Shaping a minibinder against archaeal ribosomal protein eL18

A protein surface that mixes hydrophobic side chains with many arginines and lysines poses a chemical problem: a partner must cover the oily parts without stranding charged groups away from water. The large ribosomal subunit protein eL18 from Archaea presented such a surface to a 64-residue minibinder. All structures and binding effects described here were computed, and none was measured experimentally.

Target sequence: MVRTIRYENPARLDVIQQLKKASKEDSAIWERVAKELSRSRRQRREVNIHKINRFTQDGDIIVVPGKVLGDGDIDHSVIVAAFQFTEGAKIKIESAGGSHKSILDIAKENPSGTNIKIIC

Starting binder: HEEDEEPPPLSLKFIEIFIEAVEEFIEEMEEDEEQLDEDDKEFLENYYKMYDELLELRKEYENQ

Each candidate carried one or more swaps in the binder and was compared with the working design, meaning the best sequence up to that point.

The first candidate, K13R+F43W, was predicted to stabilize the complex greatly. The starting binder could not be placed reliably, so there were no earlier contacts to compare. Now Arg13, in the binder's first helix, formed a salt bridge with target Glu31 and hydrogen bonds with Ser23 and Ser27. Trp43, in the second helix, lay against target Arg44, Glu46, Gly66, Lys67, Phe83 and Gln84. A broad indole ring plausibly suited this mix of aromatic surface and long side chains, though neither swap could be credited alone. Both entered the working design.

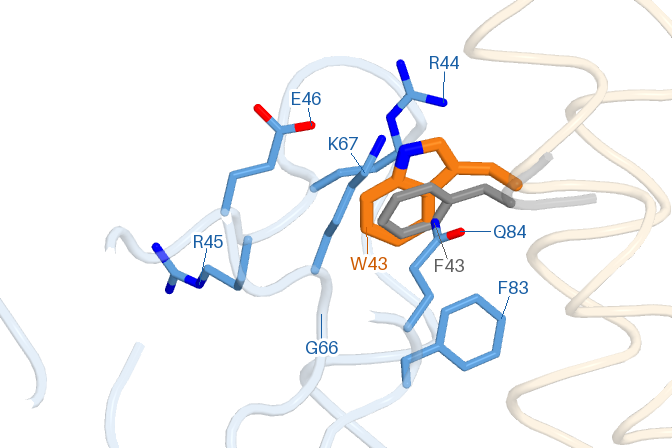
F43W near target Arg44, Lys67, Phe83 and Gln84, with the old side chain gray, the new one orange and target residues blue. Here and below, any dashes link polar atoms that lie close in one sampled model; the discussion ignores those that don't recur across predictions.

F14I+M29S was predicted to strengthen binding, and both first-helix swaps were kept. Phe14 had touched target Trp30, Leu104 and Ala107, whereas the smaller Ile14 met Ser27 and Trp30. Ser29 gave up methionine's contact with target Arg41, which binder Phe25 and Asp32 now reached. The helix may have settled more comfortably, but the separate contributions were unresolved.

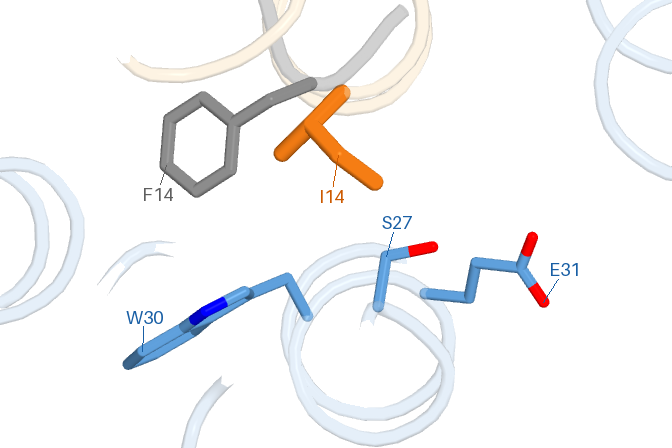
F14I near target Ser27, Trp30 and Glu31, with the old binder overlaid on the new pose.

E23F left predicted binding about the same and was set aside. Glu23, in the first helix, had no lasting target contact, and phenylalanine only grazed target Ile5, probably burying too little surface to matter. Binder Phe25 also reached target Ser40, without evident benefit.

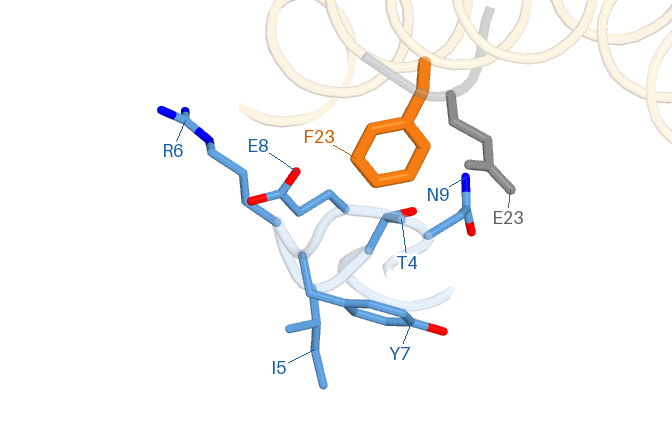
E23F beside the target stretch from Thr4 to Asn9.

With E20D+E24L, predicted stability was essentially unchanged, and the working design stayed. In the first helix, neither acid at position 20 engaged the target. Leu24 rested more fully against target Ser38 than glutamate had, but a small polar serine presumably offered leucine little hydrophobic reward.

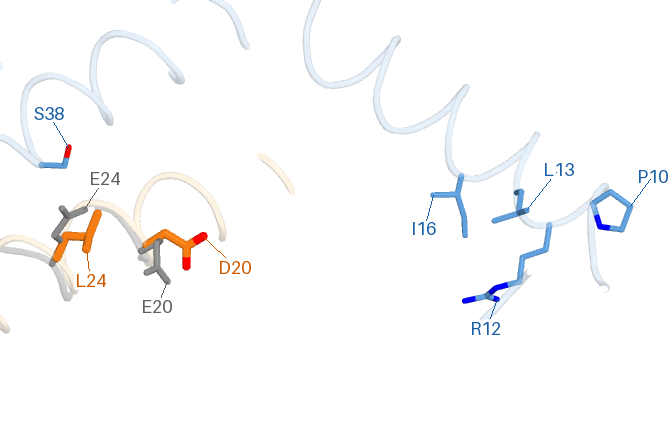
E20D+E24L with target Arg12, Ile16 and Ser38.

F18W+E24S was predicted to weaken binding severely and was dropped. Phe18, in the first helix, had occupied a hydrophobic patch formed by target Trp30, Val33, Ala34, Leu37, Ile103 and Leu104. Tryptophan reached Ala107 and hydrogen-bonded to the Trp30 backbone but lost Leu37, while Ser24 lost a faint contact with target Ser38. Although binder Leu57 gained target Leu104, binder Ile17, Asp32 and Glu42 parted from target Glu31, Arg41 and Lys67, respectively. The larger ring may have disturbed the wider fit, at a cost that a new hydrogen bond could not repay.

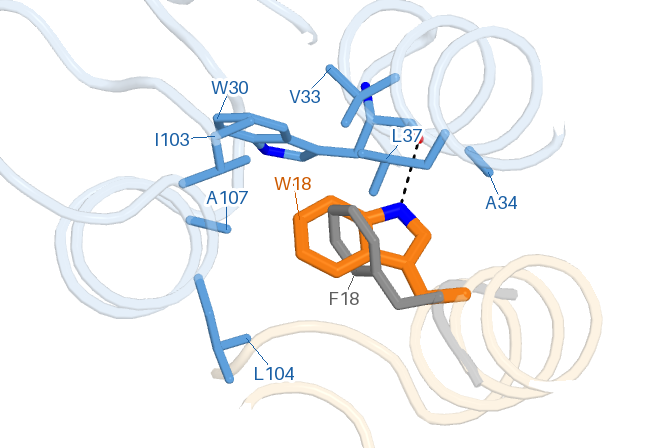
F18W among target Trp30, Val33, Ala34, Leu37, Ile103 and Leu104.

For L10M+M50W, the prediction was a strongly destabilized complex, so neither swap was kept. In the binder's opening loop, Met10 retained leucine's contact with target Ala107 and exchanged Pro111 for Lys108. In the second helix, Trp50 kept methionine's target neighbours Leu37, Phe83 and Leu104 and added Ile103. Binder Ile14 and Asn46 gained contacts too, but Phe18 lost target Leu37, suggesting that the rigid indole crowded a patch that flexible methionine could share.

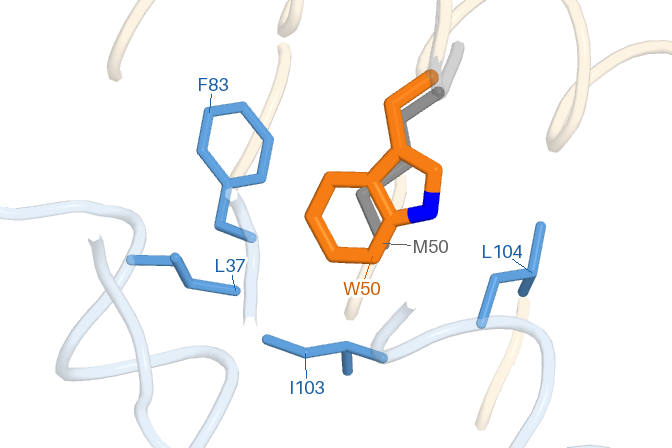
M50W among target Leu37, Phe83, Ile103 and Leu104.

E23F+E53A made no appreciable difference to predicted binding and was not retained. Phe23 found no steady partner. Ala53, in the second helix, lost glutamate's salt bridge to target Lys108 and most of its contact with Leu104. It also removed a negative charge near target Asp105, so lost attraction and relieved repulsion may have cancelled.

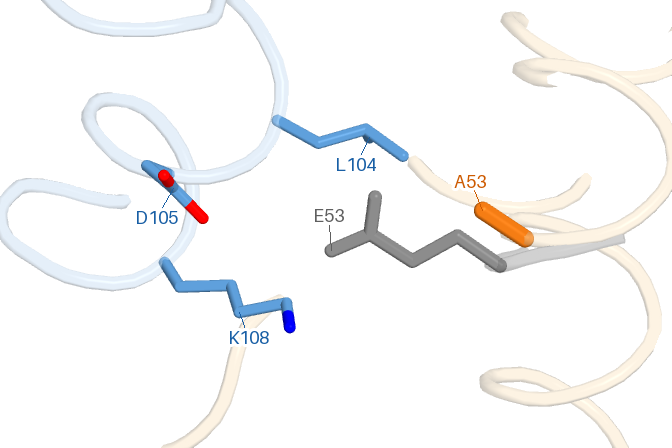
E53A beside target Leu104, Asp105 and Lys108.

F25Y was predicted to stabilize the complex and joined the working design. Phe25, in the first helix, had leaned on target Arg41. Tyrosine preserved that contact, extended to Ser40 and Arg44, and hydrogen-bonded to Arg44. Because this swap came alone, the gain could be assigned to it. The added hydroxyl probably suited a polar rim where a ring could lie against one arginine while accepting a hydrogen bond from another.

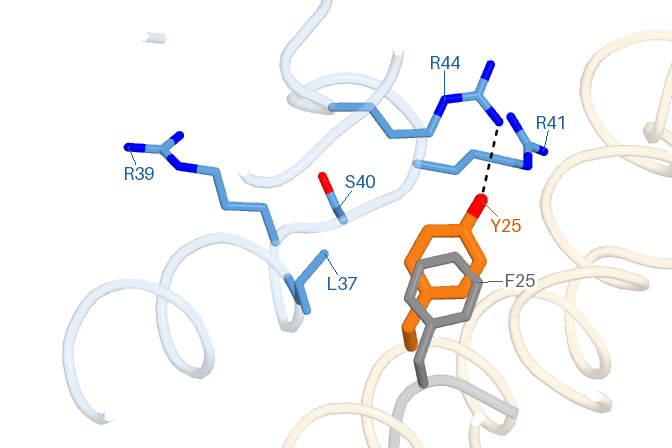
F25Y beside target Ser40, Arg41 and Arg44.

L10M+I19L was predicted to be roughly neutral and was passed over. Met10 again traded target Pro111 for Lys108, and position 19 in the first helix stayed out of contact. This tolerance pointed to M50W as the likelier cause of the earlier loss with L10M+M50W.

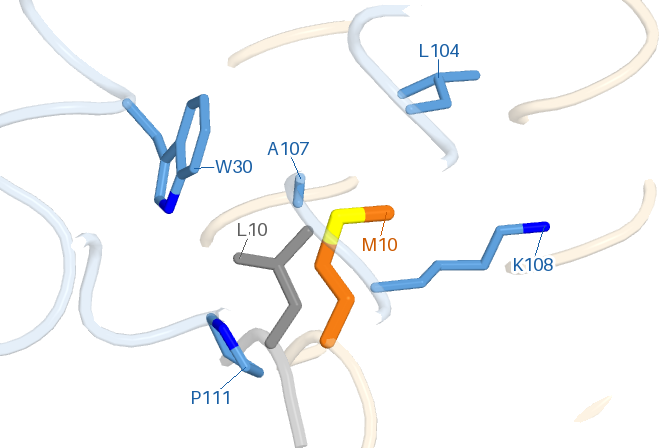
L10M near target Ala107, Lys108 and Pro111.

E33I+W43F was predicted to weaken binding and was discarded. Ile33, in the first helix, reached target Val2 where glutamate had made no contact, but Phe43 no longer covered target Glu46 and Gly66. Salt bridges from binder Asp39 to target Arg44 and from binder Glu42 to target Lys67 disappeared, as did the contact of binder Phe18 with target Leu104. Tryptophan's breadth seemed to support the surrounding interface, although the paired swap prevented a firm assignment.

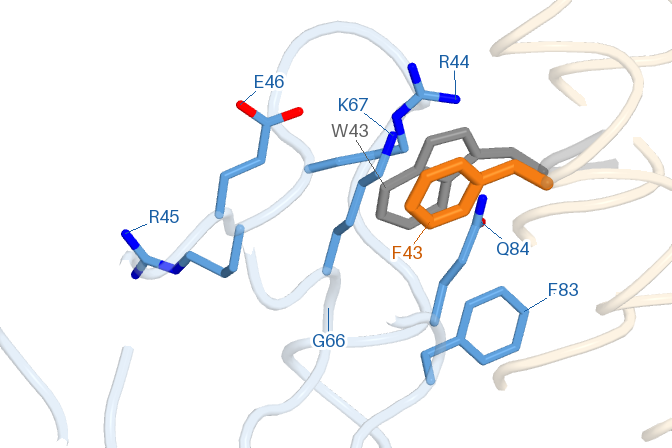
W43F among target Arg44, Glu46, Gly66, Lys67, Phe83 and Gln84.

L57P was predicted to destabilize the complex and was rejected. Leu57 had rested against target Lys108. Proline lost that contact, the binder shifted, and its Glu53 no longer paired with Lys108. Proline lacks the backbone amide hydrogen used in helical bonding, so distortion of the second helix was a likely cause.

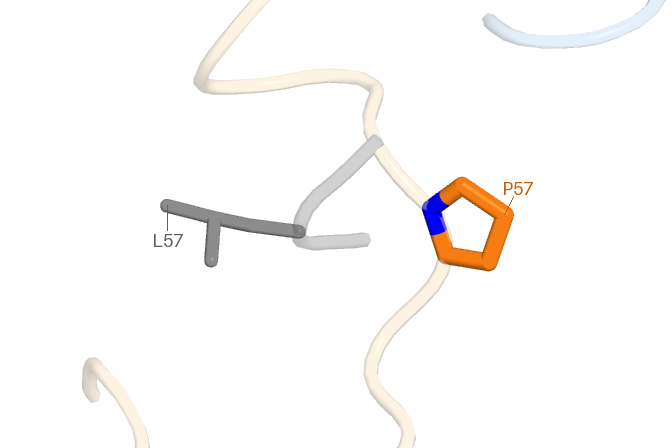
L57P with the old binder overlaid on the new pose and no target residue near enough to draw.

E34D had little effect on predicted stability and was not adopted. Neither acid at this first-helix position engaged the target, and shortening the side chain preserved its charge.

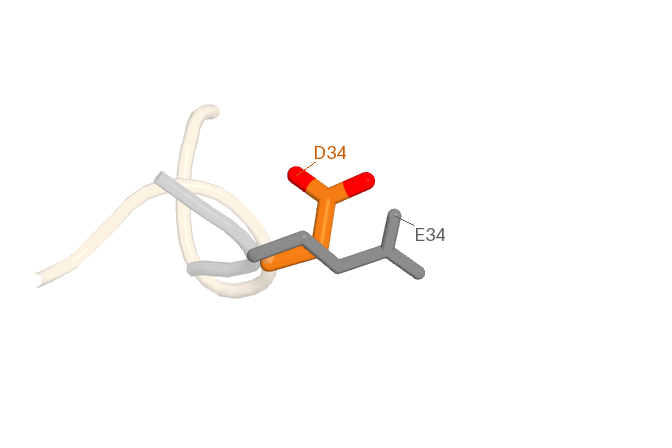
E34D, with no target residue near enough to draw.

Under P7Y+N46G, predicted binding held about level, leaving the working design in place. Loop position 7 made no lasting contact before or after. In the second helix, Asn46 had touched target Phe83 and hydrogen-bonded to Gln84, while glycine only brushed them. Binder Trp43 also lost Gln84, but binder Glu42 gained a backbone hydrogen bond to it and Leu10 reached target Lys108, perhaps compensating.

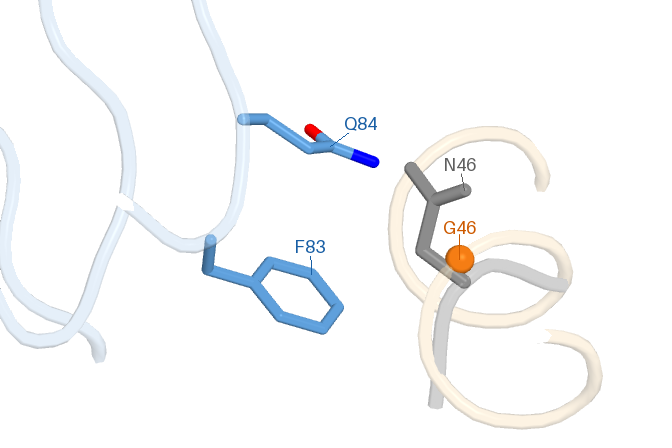
N46G beside target Phe83 and Gln84.

L10M+E24A was predicted neither to strengthen nor to weaken binding noticeably, and was left out. Met10 repeated its exchange of target Pro111 for Lys108, and Ala24 kept only a trace of glutamate's contact with target Ser38, which apparently contributed little.

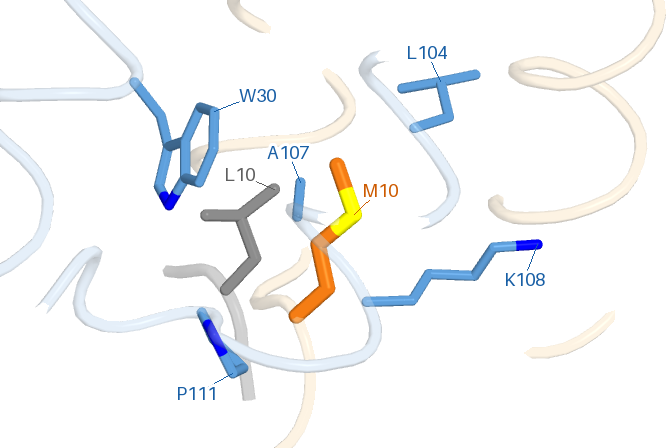
L10M with target Ala107, Lys108 and Pro111.

P7Y alone left the modelled complex about as stable as before and was not kept. Like proline, tyrosine formed no persistent target contact, so its ring presumably had nothing to contribute.

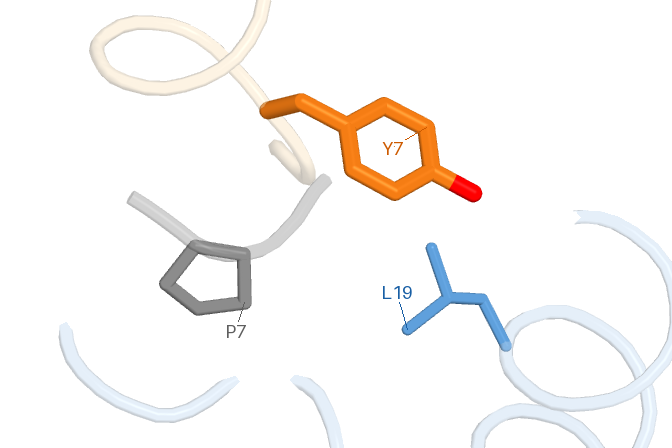
P7Y near target Leu19, with the old binder overlaid on the new pose.

L10K+E23D produced no clear change in predicted binding and was not carried forward. Lys10 kept target Pro111, lost Ala107 and formed a salt bridge with Asp26, while Asp23 lost the contact that Glu23 now made with target Ile5. The binder shifted and its Glu53 separated from target Lys108, so the new ion pair may merely have offset the losses.

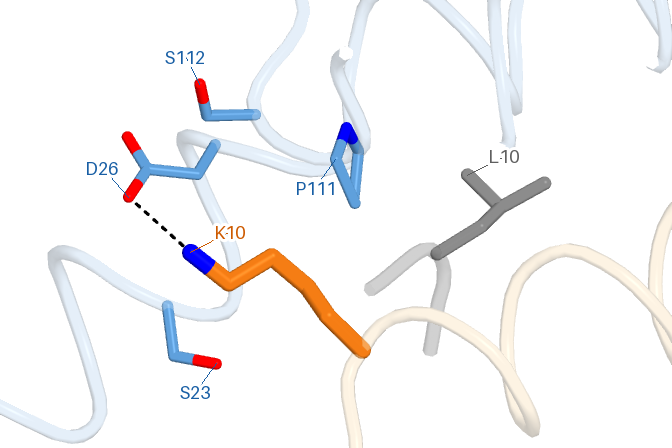
L10K near target Asp26 and Pro111, with the old binder overlaid on the new pose.

The best design overall was therefore K13R+F14I+F25Y+M29S+F43W. It had a confidently modelled interface and was predicted to bind far more strongly than the start.

Final binder: HEEDEEPPPLSLRIIEIFIEAVEEYIEESEEDEEQLDEDDKEWLENYYKMYDELLELRKEYENQ

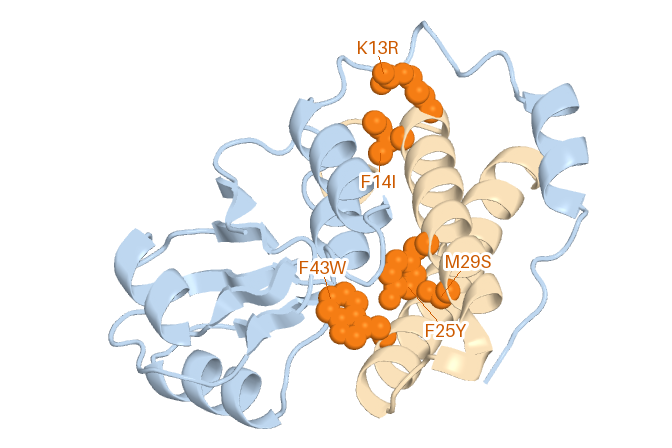
The final complex, with the target pale blue, the binder pale orange and side chains that differ from the start as orange spheres.

For this target, the predictions favored a closely fitted hydrophobic centre with a polar border. Binder Phe18 and Met50, supported by Tyr47 and Leu54, covered the patch around target Leu37 and Leu104, with aliphatic Ile14 against target Trp30. At the basic rim, the favored side chains were a broad aromatic at binder position 43 and a hydrogen-bonding aromatic at 25. Binder Asp32, Asp39, Asp40 and Glu42 supplied acids for target Arg41, Arg44 and Lys67, while binder Arg13 paired with target Glu31. Of the retained swaps, only F25Y was tested alone.

The predictions argued against proline at binder position 57 and, from paired swaps, against tryptophan at 18 or 50 and a smaller ring at 43. Swaps at peripheral positions such as 7, 10, 23, 24 and 34 brought no evident gain. Additional contacts appeared worthwhile only when the central fit and the neighbouring salt bridges survived.